Antibody side chains at the surface of IacP

This site on IacP, a probable acyl carrier protein from Salmonella typhimurium, mixes exposed hydrophobic side chains with acidic and basic ones. An antibody Fv must cover the oily patches while offering partners to the charges it takes out of water.

Target sequence: MNMDIEARVKKVITSCIAVDVDSINGQTHLVEDLYADSLDLIDIVFGLSEEFDISCNENDLPDMMTFADICRVVKKSLESRV

Starting Fv: VH: QVQLQESGPGLVKPSETLSLTCTVSGFSIRLASWHWVRQAPGKGLEWLGVILGDIYVGYNTPFTSRLTISVDTSKNQFSLKLSSVTAADTAVYYCARLDSFAFSHWGQGTLVTVSS VL: EIVLTQSPDFQSVTPKEKVTITCRASQSIDDYLHWYQQKPDQSPKLLIKHASELMSGIPSRFSGSGSGTDFTLTINSLEAEDAATYYCQQSDDSLRTFGQGTKLEIK

This is the structural model for those sequences.
């Protein structure tokens, strides 16, 4: 369950940024460690929304800069779906 | 080591525009989350808004019509403009960096007094 | 808007005693609650994030607990340098809000 979310988040990240999936851990920072640019961050938000069928948008980005934080946001969004 | 420093006029006349700049050192401003928070004398902290690079800007509801936050990547700075100020806007203004949902780095703060 | 109400507003405390400060949220915010210390004429300093995660470099006498609506900051053996105002802050909503503050003074 939690591993499913993590694996799917990693899939979205690696579809937007050229990075080895095995190098991503909870502290991996999209900008500082993976060198994401503005377009990469927008693509990740769109990719997460599609992958999980959730409403994730740019106002969530301030809290989505590490892999662990992204998983927190995704989990919170899934729990609030009706 | 990330450091933030507010600068700008300490005195602003009513109805004019309050303008502040936060200079960031030790980190590129480009793609991190940068915030403004203020504290009226003897009062608590009030979040004003956020800018994330050239992607997103968000403002606290009472300020949406008066507040502009912008970034200048060439100077590694982000800025606050608050229009039509009154005495109620007298406060210490802080710039801050958000990290994992909380404000991990703060500037020293600068007092802005709105007075005739 | 999520309102955070701290208790007490003010407390005069003796060194080495245990101090407890509470923060109550107007709705459930899970563990999206953070604690700051602000000394006179200084900027706020992050102590604890996500209710209980002590920040690096913060003395172990500080601890936090709670989830949902009721949160507690504890100082297990107060030191004179802990005289400050303490704020809670929620990040469950993108419109971030702070508690009104709890001022601690040394007797």
């Amino acid at each position: 369950m939690n591993m499913d979310i993590e694996a799917r988040v990693k899939k979205v990240i690696t579809s937007c940024i050229a990075v080895d999936v095995d190098s991503i851990n909870g502290q991996t920072h999209l900008v500082e460690d993976l060198y994401a640019d503005s377009l990469d961050l927008i693509d990740i938000v769109f990719g997460l929304s599609e992958e999980f069928d959730i409403s994730c948008n740019e106002n969530d980005l301030p809290d989505m800069m590490t892999f662990a934080d992204i998983c927190r946001v995704v989990k919170k969004s899934l729990e609030s779906r009706v | 080591q990330v450091q933030l420093q507010e600068s700008g006029p300490g005195l602003v006349k009513p109805s004019e525009t309050l303008s502040l700049t936060c200079t960031v050192s030790g980190f590129s401003i480009r793609l991190a989350s940068w915030h403004w928070v203020r504290q009226a004398p003897g009062k608590g902290l009030e979040w004003l808004g956020v800018i994330l690079g050239d992607i997103y800007v968000g403002y606290n509801t009472p300020f949406t019509s008066r507040l502009t936050i912008s970034v200048d990547t060439s100077k590694n700075q982000f800025s606050l403009k608050l229009s039509s100020v009154t005495a109620a806007d007298t406060a210490v203004y802080y710039c801050a960096r958000l990290d994992s949902f909380a404000f991990s780095h703060w500037g020293q703060g600068t007092l802005v007094t709105v007075s005739s | 808007e999520i309102v955070l109400t701290q208790s007490p507003d003010f407390q005069s405390v003796t060194p080495k005693e245990k101090v407890t400060i509470t923060c109550r949220a107007s709705q459930s915010i899970d563990d999206y609650l953070h604690w700051y210390q602000q000394k006179p004429d200084q900027s706020p300093k992050l102590l604890i994030k996500h209710a209980s995660e002590l920040m690096s470099g913060i003395p172990s006498r500080f601890s936090g607990s709670g989830s949902g609506t009721d949160f507690t900051l504890t100082i297990n053996s107060l030191e004179a340098e802990d005289a400050a105002t303490y704020y809670c802050q929620q990040s469950d909503d993108s419109l971030r809000t702070f508690g009104q503050g709890t001022k601690l003074e040394i007797k």

All structures and binding effects described here come from computer prediction, not from experiments. Antibody residues are marked HC (heavy chain) or LC (light chain), and unmarked residues belong to IacP. Numbering runs sequentially along each chain. Each mutant is built on and compared with the current lead, the best design so far.

1. What does HC Y56F do in CDR-H2? Result: The swap is predicted to be tolerated, and the starting design remains the current lead. Phenylalanine lies against E58, N59 and P62 just as tyrosine does, which suggests that the hydroxyl adds little.

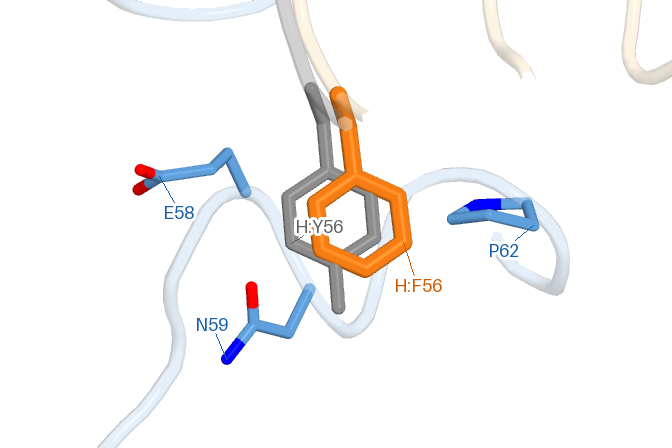
HC Y56F beside E58, N59 and P62, with the old side chain gray, the new one orange and target residues blue. The close-ups each come from a single predicted structure, whose polar contacts are dashed; the text goes by what most predictions agree on, which may be fewer bonds.

2. How does HC D54Q fare in the same loop? Result: Predicted binding is about the same, and the swap is not kept. Aspartate hydrogen-bonds to S38, whereas the longer, neutral glutamine finds no steady partner. That bond appears dispensable, although a new one from LC Y32 to the R72 backbone may compensate.

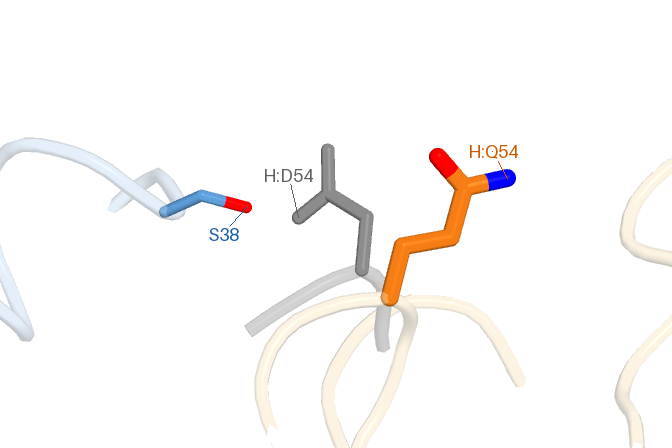
HC D54Q with target residue S38.

3. What follows from HC F27R in CDR-H1? Result: This mutant is predicted to bind more tightly and becomes the current lead. Phenylalanine only rests against E32, while arginine keeps that contact and adds a salt bridge. Nearby, HC R30 gains a hydrogen bond to the A36 backbone and HC L31 reaches L41, so the benefit may extend beyond the charge pair.

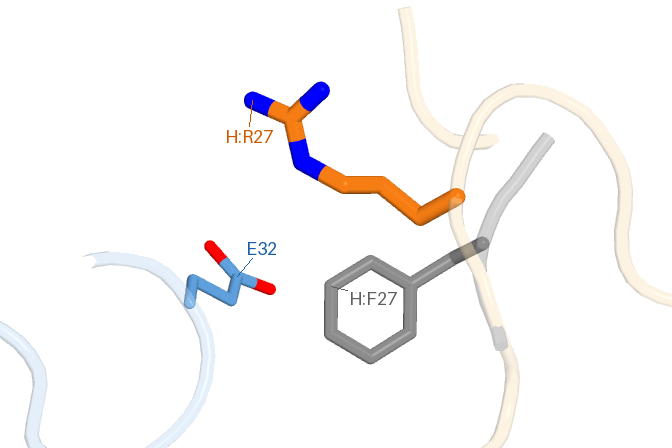
HC F27R with target residue E32.

4. What is the effect of HC F101N in CDR-H3? Result: The swap is predicted to weaken binding and is dropped. The ring spreads across D63, D69, R72 and V73, while asparagine offers only a hydrogen bond to D63. A small polar group apparently cannot replace broad packing, even among charged neighbours.

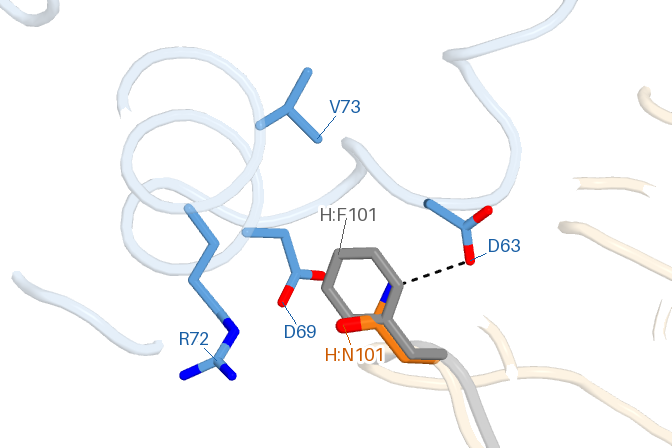
HC F101N among D63, D69, R72 and V73.

5. Does LC Y32F, in CDR-L1, change anything? Result: It is predicted to be tolerated, but the current lead stays. Either ring leans on K76, so this contact seems not to need the hydroxyl.

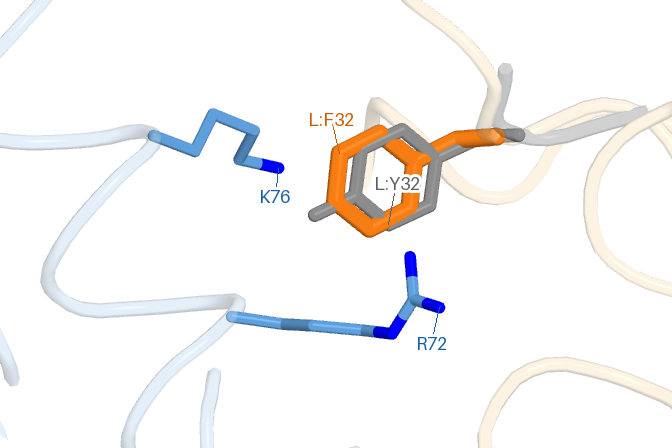
LC Y32F near R72 and K76.

6. What happens with HC I55F in CDR-H2? Result: The mutant is predicted to bind more weakly and is set aside. Isoleucine fits against S38, L41, E58 and L61. Phenylalanine gains I42 but gives up L41 and E58, and HC D54 loses its hydrogen bond to S38. A branched aliphatic shape probably suits this spot better than a flat ring.

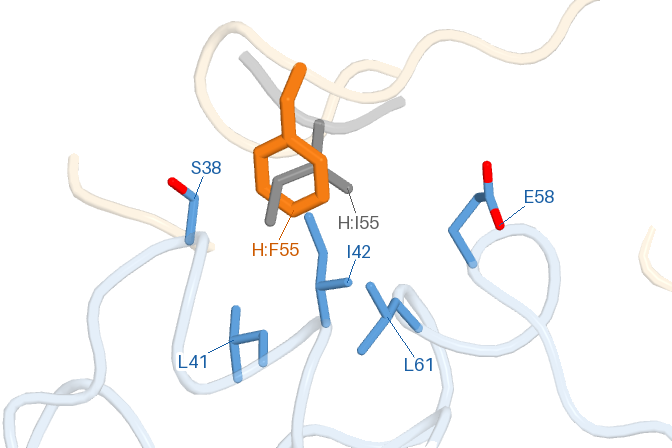
HC I55F with S38, L41, I42, E58 and L61.

7. How does CDR-H2 respond to HC L52W? Result: The swap is predicted to be severely damaging, so leucine stays. Leucine touches L61 and P62, and tryptophan adds L41 and M65. However, HC I55 loses L41 and HC D54 loses its bond to S38, suggesting that the bulky indole makes its contacts by displacing its neighbours.

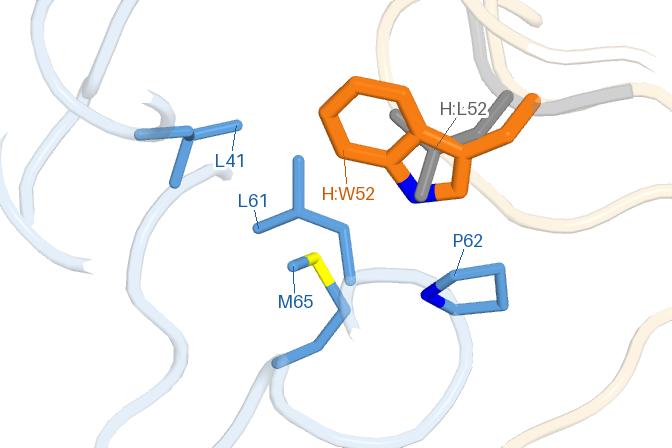
HC L52W with L41, L61, P62 and M65.

8. What does HC F101R do in CDR-H3? Result: Much weaker binding is predicted, and the swap is discarded. Arginine forms a salt bridge with D69 and a hydrogen bond to the D63 backbone, but loses the ring's packing against R72 and V73. It also brings positive charge close to R72. These costs plausibly outweigh the new polar bonds.

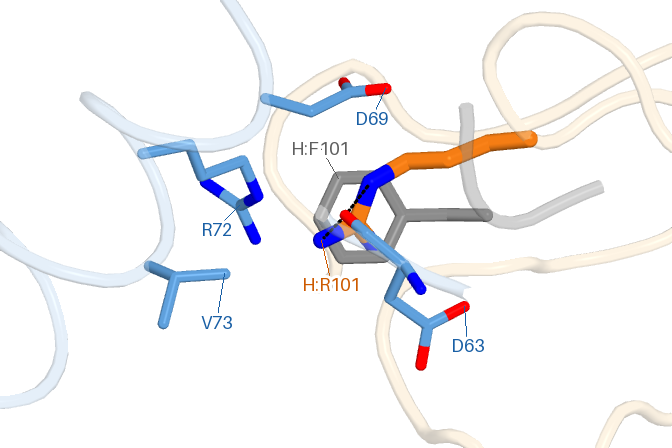
HC F101R among D63, D69, R72 and V73.

9. And HC F101A? Result: This swap is predicted to weaken binding greatly, and phenylalanine is retained. Of the surface the ring covers, alanine merely grazes D69. Taken with asparagine and arginine, it points to aromatic packing as this position's contribution.

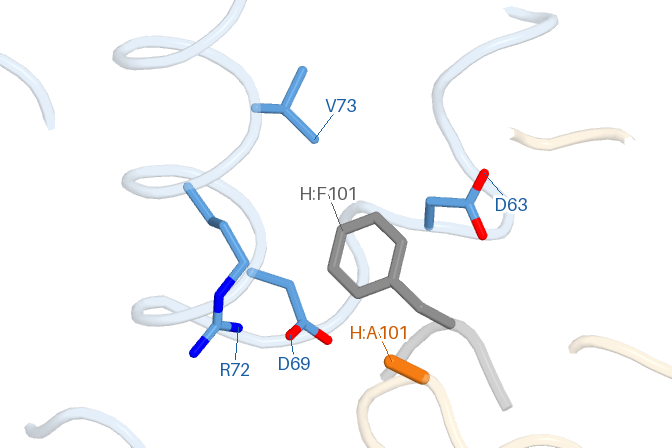
HC F101A among D63, D69, R72 and V73.

10. What comes of HC L31G in CDR-H1? Result: The swap is predicted to be tolerated and is not carried forward. Leucine's contacts with V31, D37 and L41 disappear, and the glycine backbone hydrogen-bonds to H29. The loss and the gain may roughly cancel.

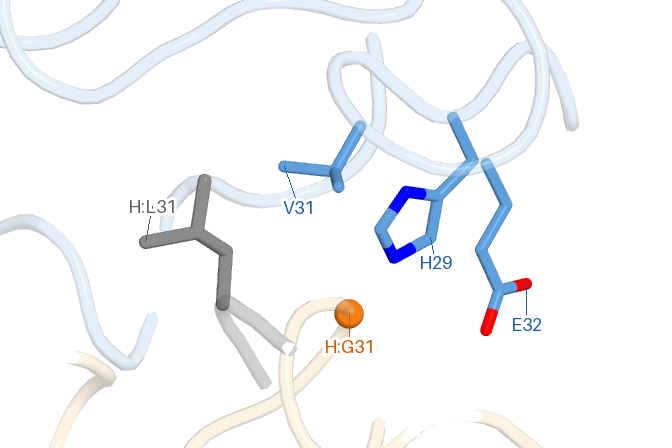
HC L31G near H29, V31 and E32, with the old binder laid onto the new pose.

11. How does HC S100K fare in CDR-H3? Result: It is predicted to be highly damaging and is dropped. Serine hydrogen-bonds to D69, which might seem a natural partner for lysine. The longer chain may not fit, but the mutant cannot be placed reliably on IacP, so there are no contacts to confirm this.

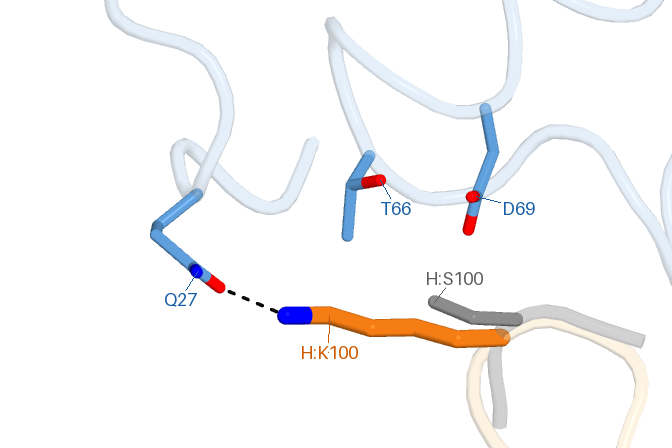
HC S100K with Q27, T66 and D69.

12. What about HC S33F in CDR-H1? Result: The mutant is predicted to bind far more weakly, leaving the current lead unchanged. Serine sits against P62, where a ring could lack room. This remains a guess, because the modelled complex is too uncertain to interpret.

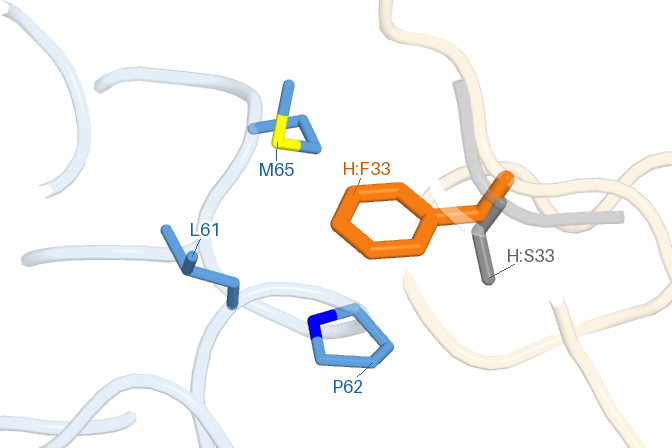
HC S33F with L61, P62 and M65.

13. What does HC L31A do in the same loop? Result: The swap is predicted to be advantageous and joins the current lead. Alanine trades leucine's contacts for a backbone hydrogen bond to H29 and packing against E32, while HC R97 loses its salt bridge to E32. Glycine also bonds to H29 without a net gain, so the methyl group probably helps, through packing or a steadier backbone.

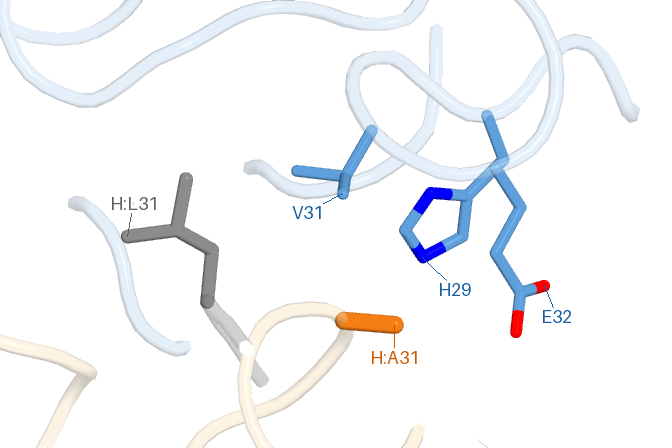
HC L31A near H29, V31 and E32, with the old binder laid onto the new pose.

14. What follows from LC D31R in CDR-L1? Result: The swap is predicted to weaken binding sharply and is not kept. Aspartate's salt bridge with R72 is lost, and arginine lands near the positive K75. Replacing attraction with repulsion is the likely cause.

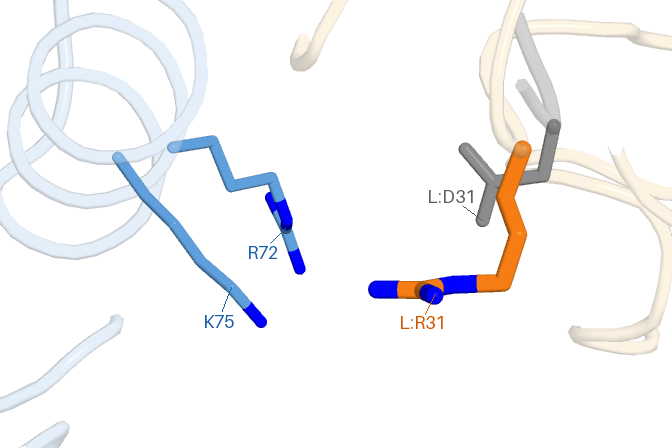
LC D31R near R72 and K75.

15. Does HC F103L, in CDR-H3, change anything? Result: It is predicted to strengthen binding, and this mutant becomes the current lead. Neither residue makes steady contact with IacP. Elsewhere, HC S33 gains a hydrogen bond to the P62 backbone and HC Y56 packs against P62, while HC L98 leaves P62 and HC S100 loses its bond to D69. The loops may settle differently, but the contacts give no clear explanation.

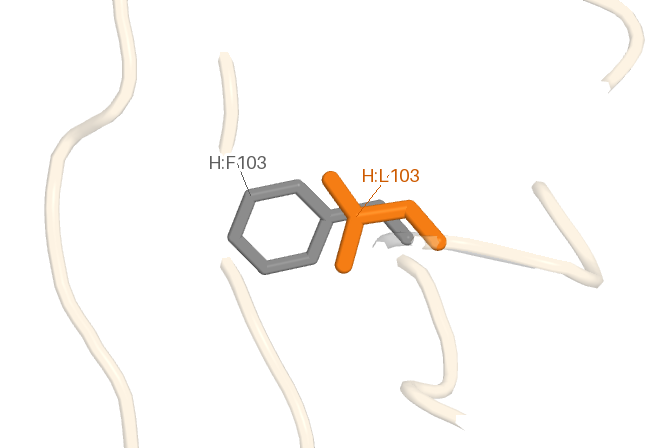
HC F103L, with no target residue close enough to be drawn.

16. How does HC S33V fare in CDR-H1? Result: A large loss of binding is predicted, so serine stays. Valine touches P62 and M65 but has no hydroxyl to bond with the P62 backbone, and HC A31 loses its hold on H29 and V31. Together with the phenylalanine mutant, this suggests little room for added bulk.

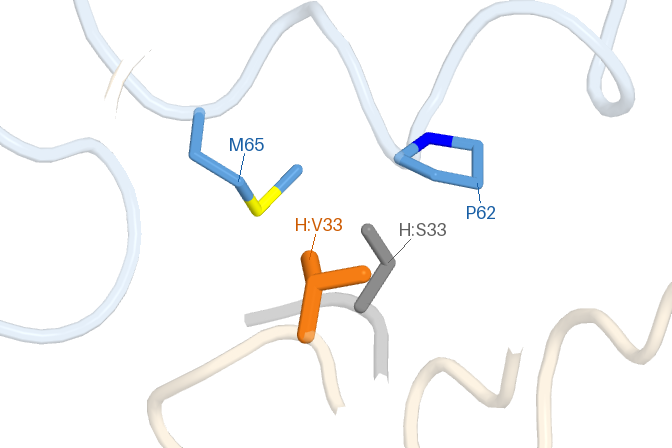
HC S33V beside P62 and M65.

17. What happens when HC R27F restores the starting residue in CDR-H1? Result: The reversal is predicted to be tolerated, and the current lead keeps arginine. The salt bridge with E32 gives way to simple packing, while LC E53 gains a salt bridge with R72. That may compensate, or arginine's earlier advantage may depend on residues that have since changed.

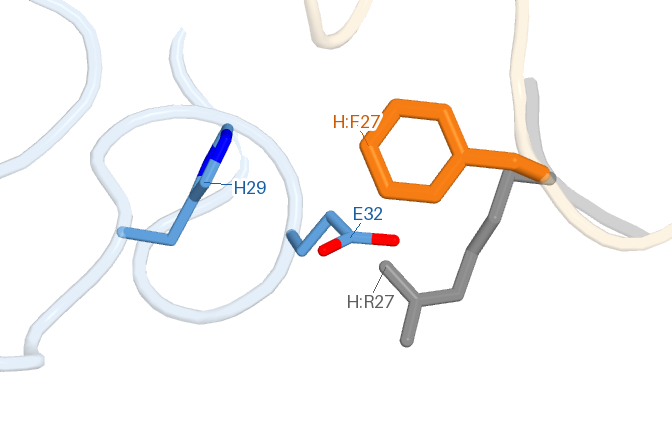
HC R27F near H29 and E32.

The best design overall is HC F27R+L31A+F103L, with the light chain unchanged. It is predicted to bind far more tightly than the starting Fv, and its interface is modelled with confidence.

Final Fv: VH: QVQLQESGPGLVKPSETLSLTCTVSGRSIRAASWHWVRQAPGKGLEWLGVILGDIYVGYNTPFTSRLTISVDTSKNQFSLKLSSVTAADTAVYYCARLDSFALSHWGQGTLVTVSS VL: EIVLTQSPDFQSVTPKEKVTITCRASQSIDDYLHWYQQKPDQSPKLLIKHASELMSGIPSRFSGSGSGTDFTLTINSLEAEDAATYYCQQSDDSLRTFGQGTKLEIK

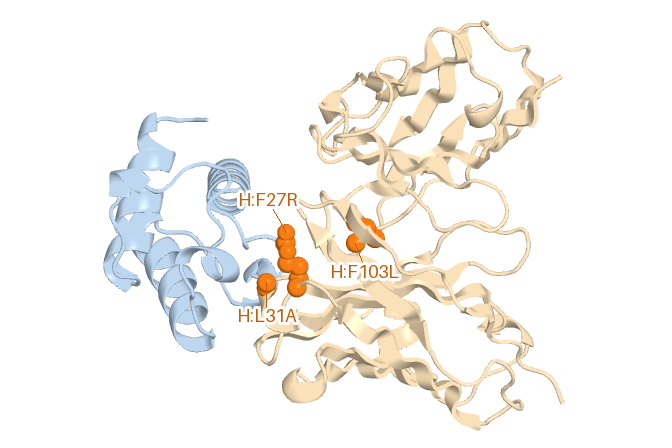
The final complex, with IacP pale blue, the binder pale orange and side chains that differ from the start as orange spheres.

What does IacP want from a binder? The predictions favor an aromatic ring at HC 101 across D63, D69, R72 and V73, a small serine at HC 33 against P62, and medium-sized aliphatic side chains at HC 52 and HC 55 over the patch around L41 and L61. They also favor an acid at LC 31 facing R72, alanine at HC 31, and leucine at HC 103, away from direct contact. Arginine at HC 27 suits E32, though phenylalanine does about as well in the final design. The hydroxyls of HC Y56 and LC Y32 and the charge of HC D54 each appear optional.

The swaps to avoid, by these predictions, are added bulk at HC 33, HC 52 or HC 55, loss of the ring at HC 101, and long positive side chains at HC 100, HC 101 or LC 31.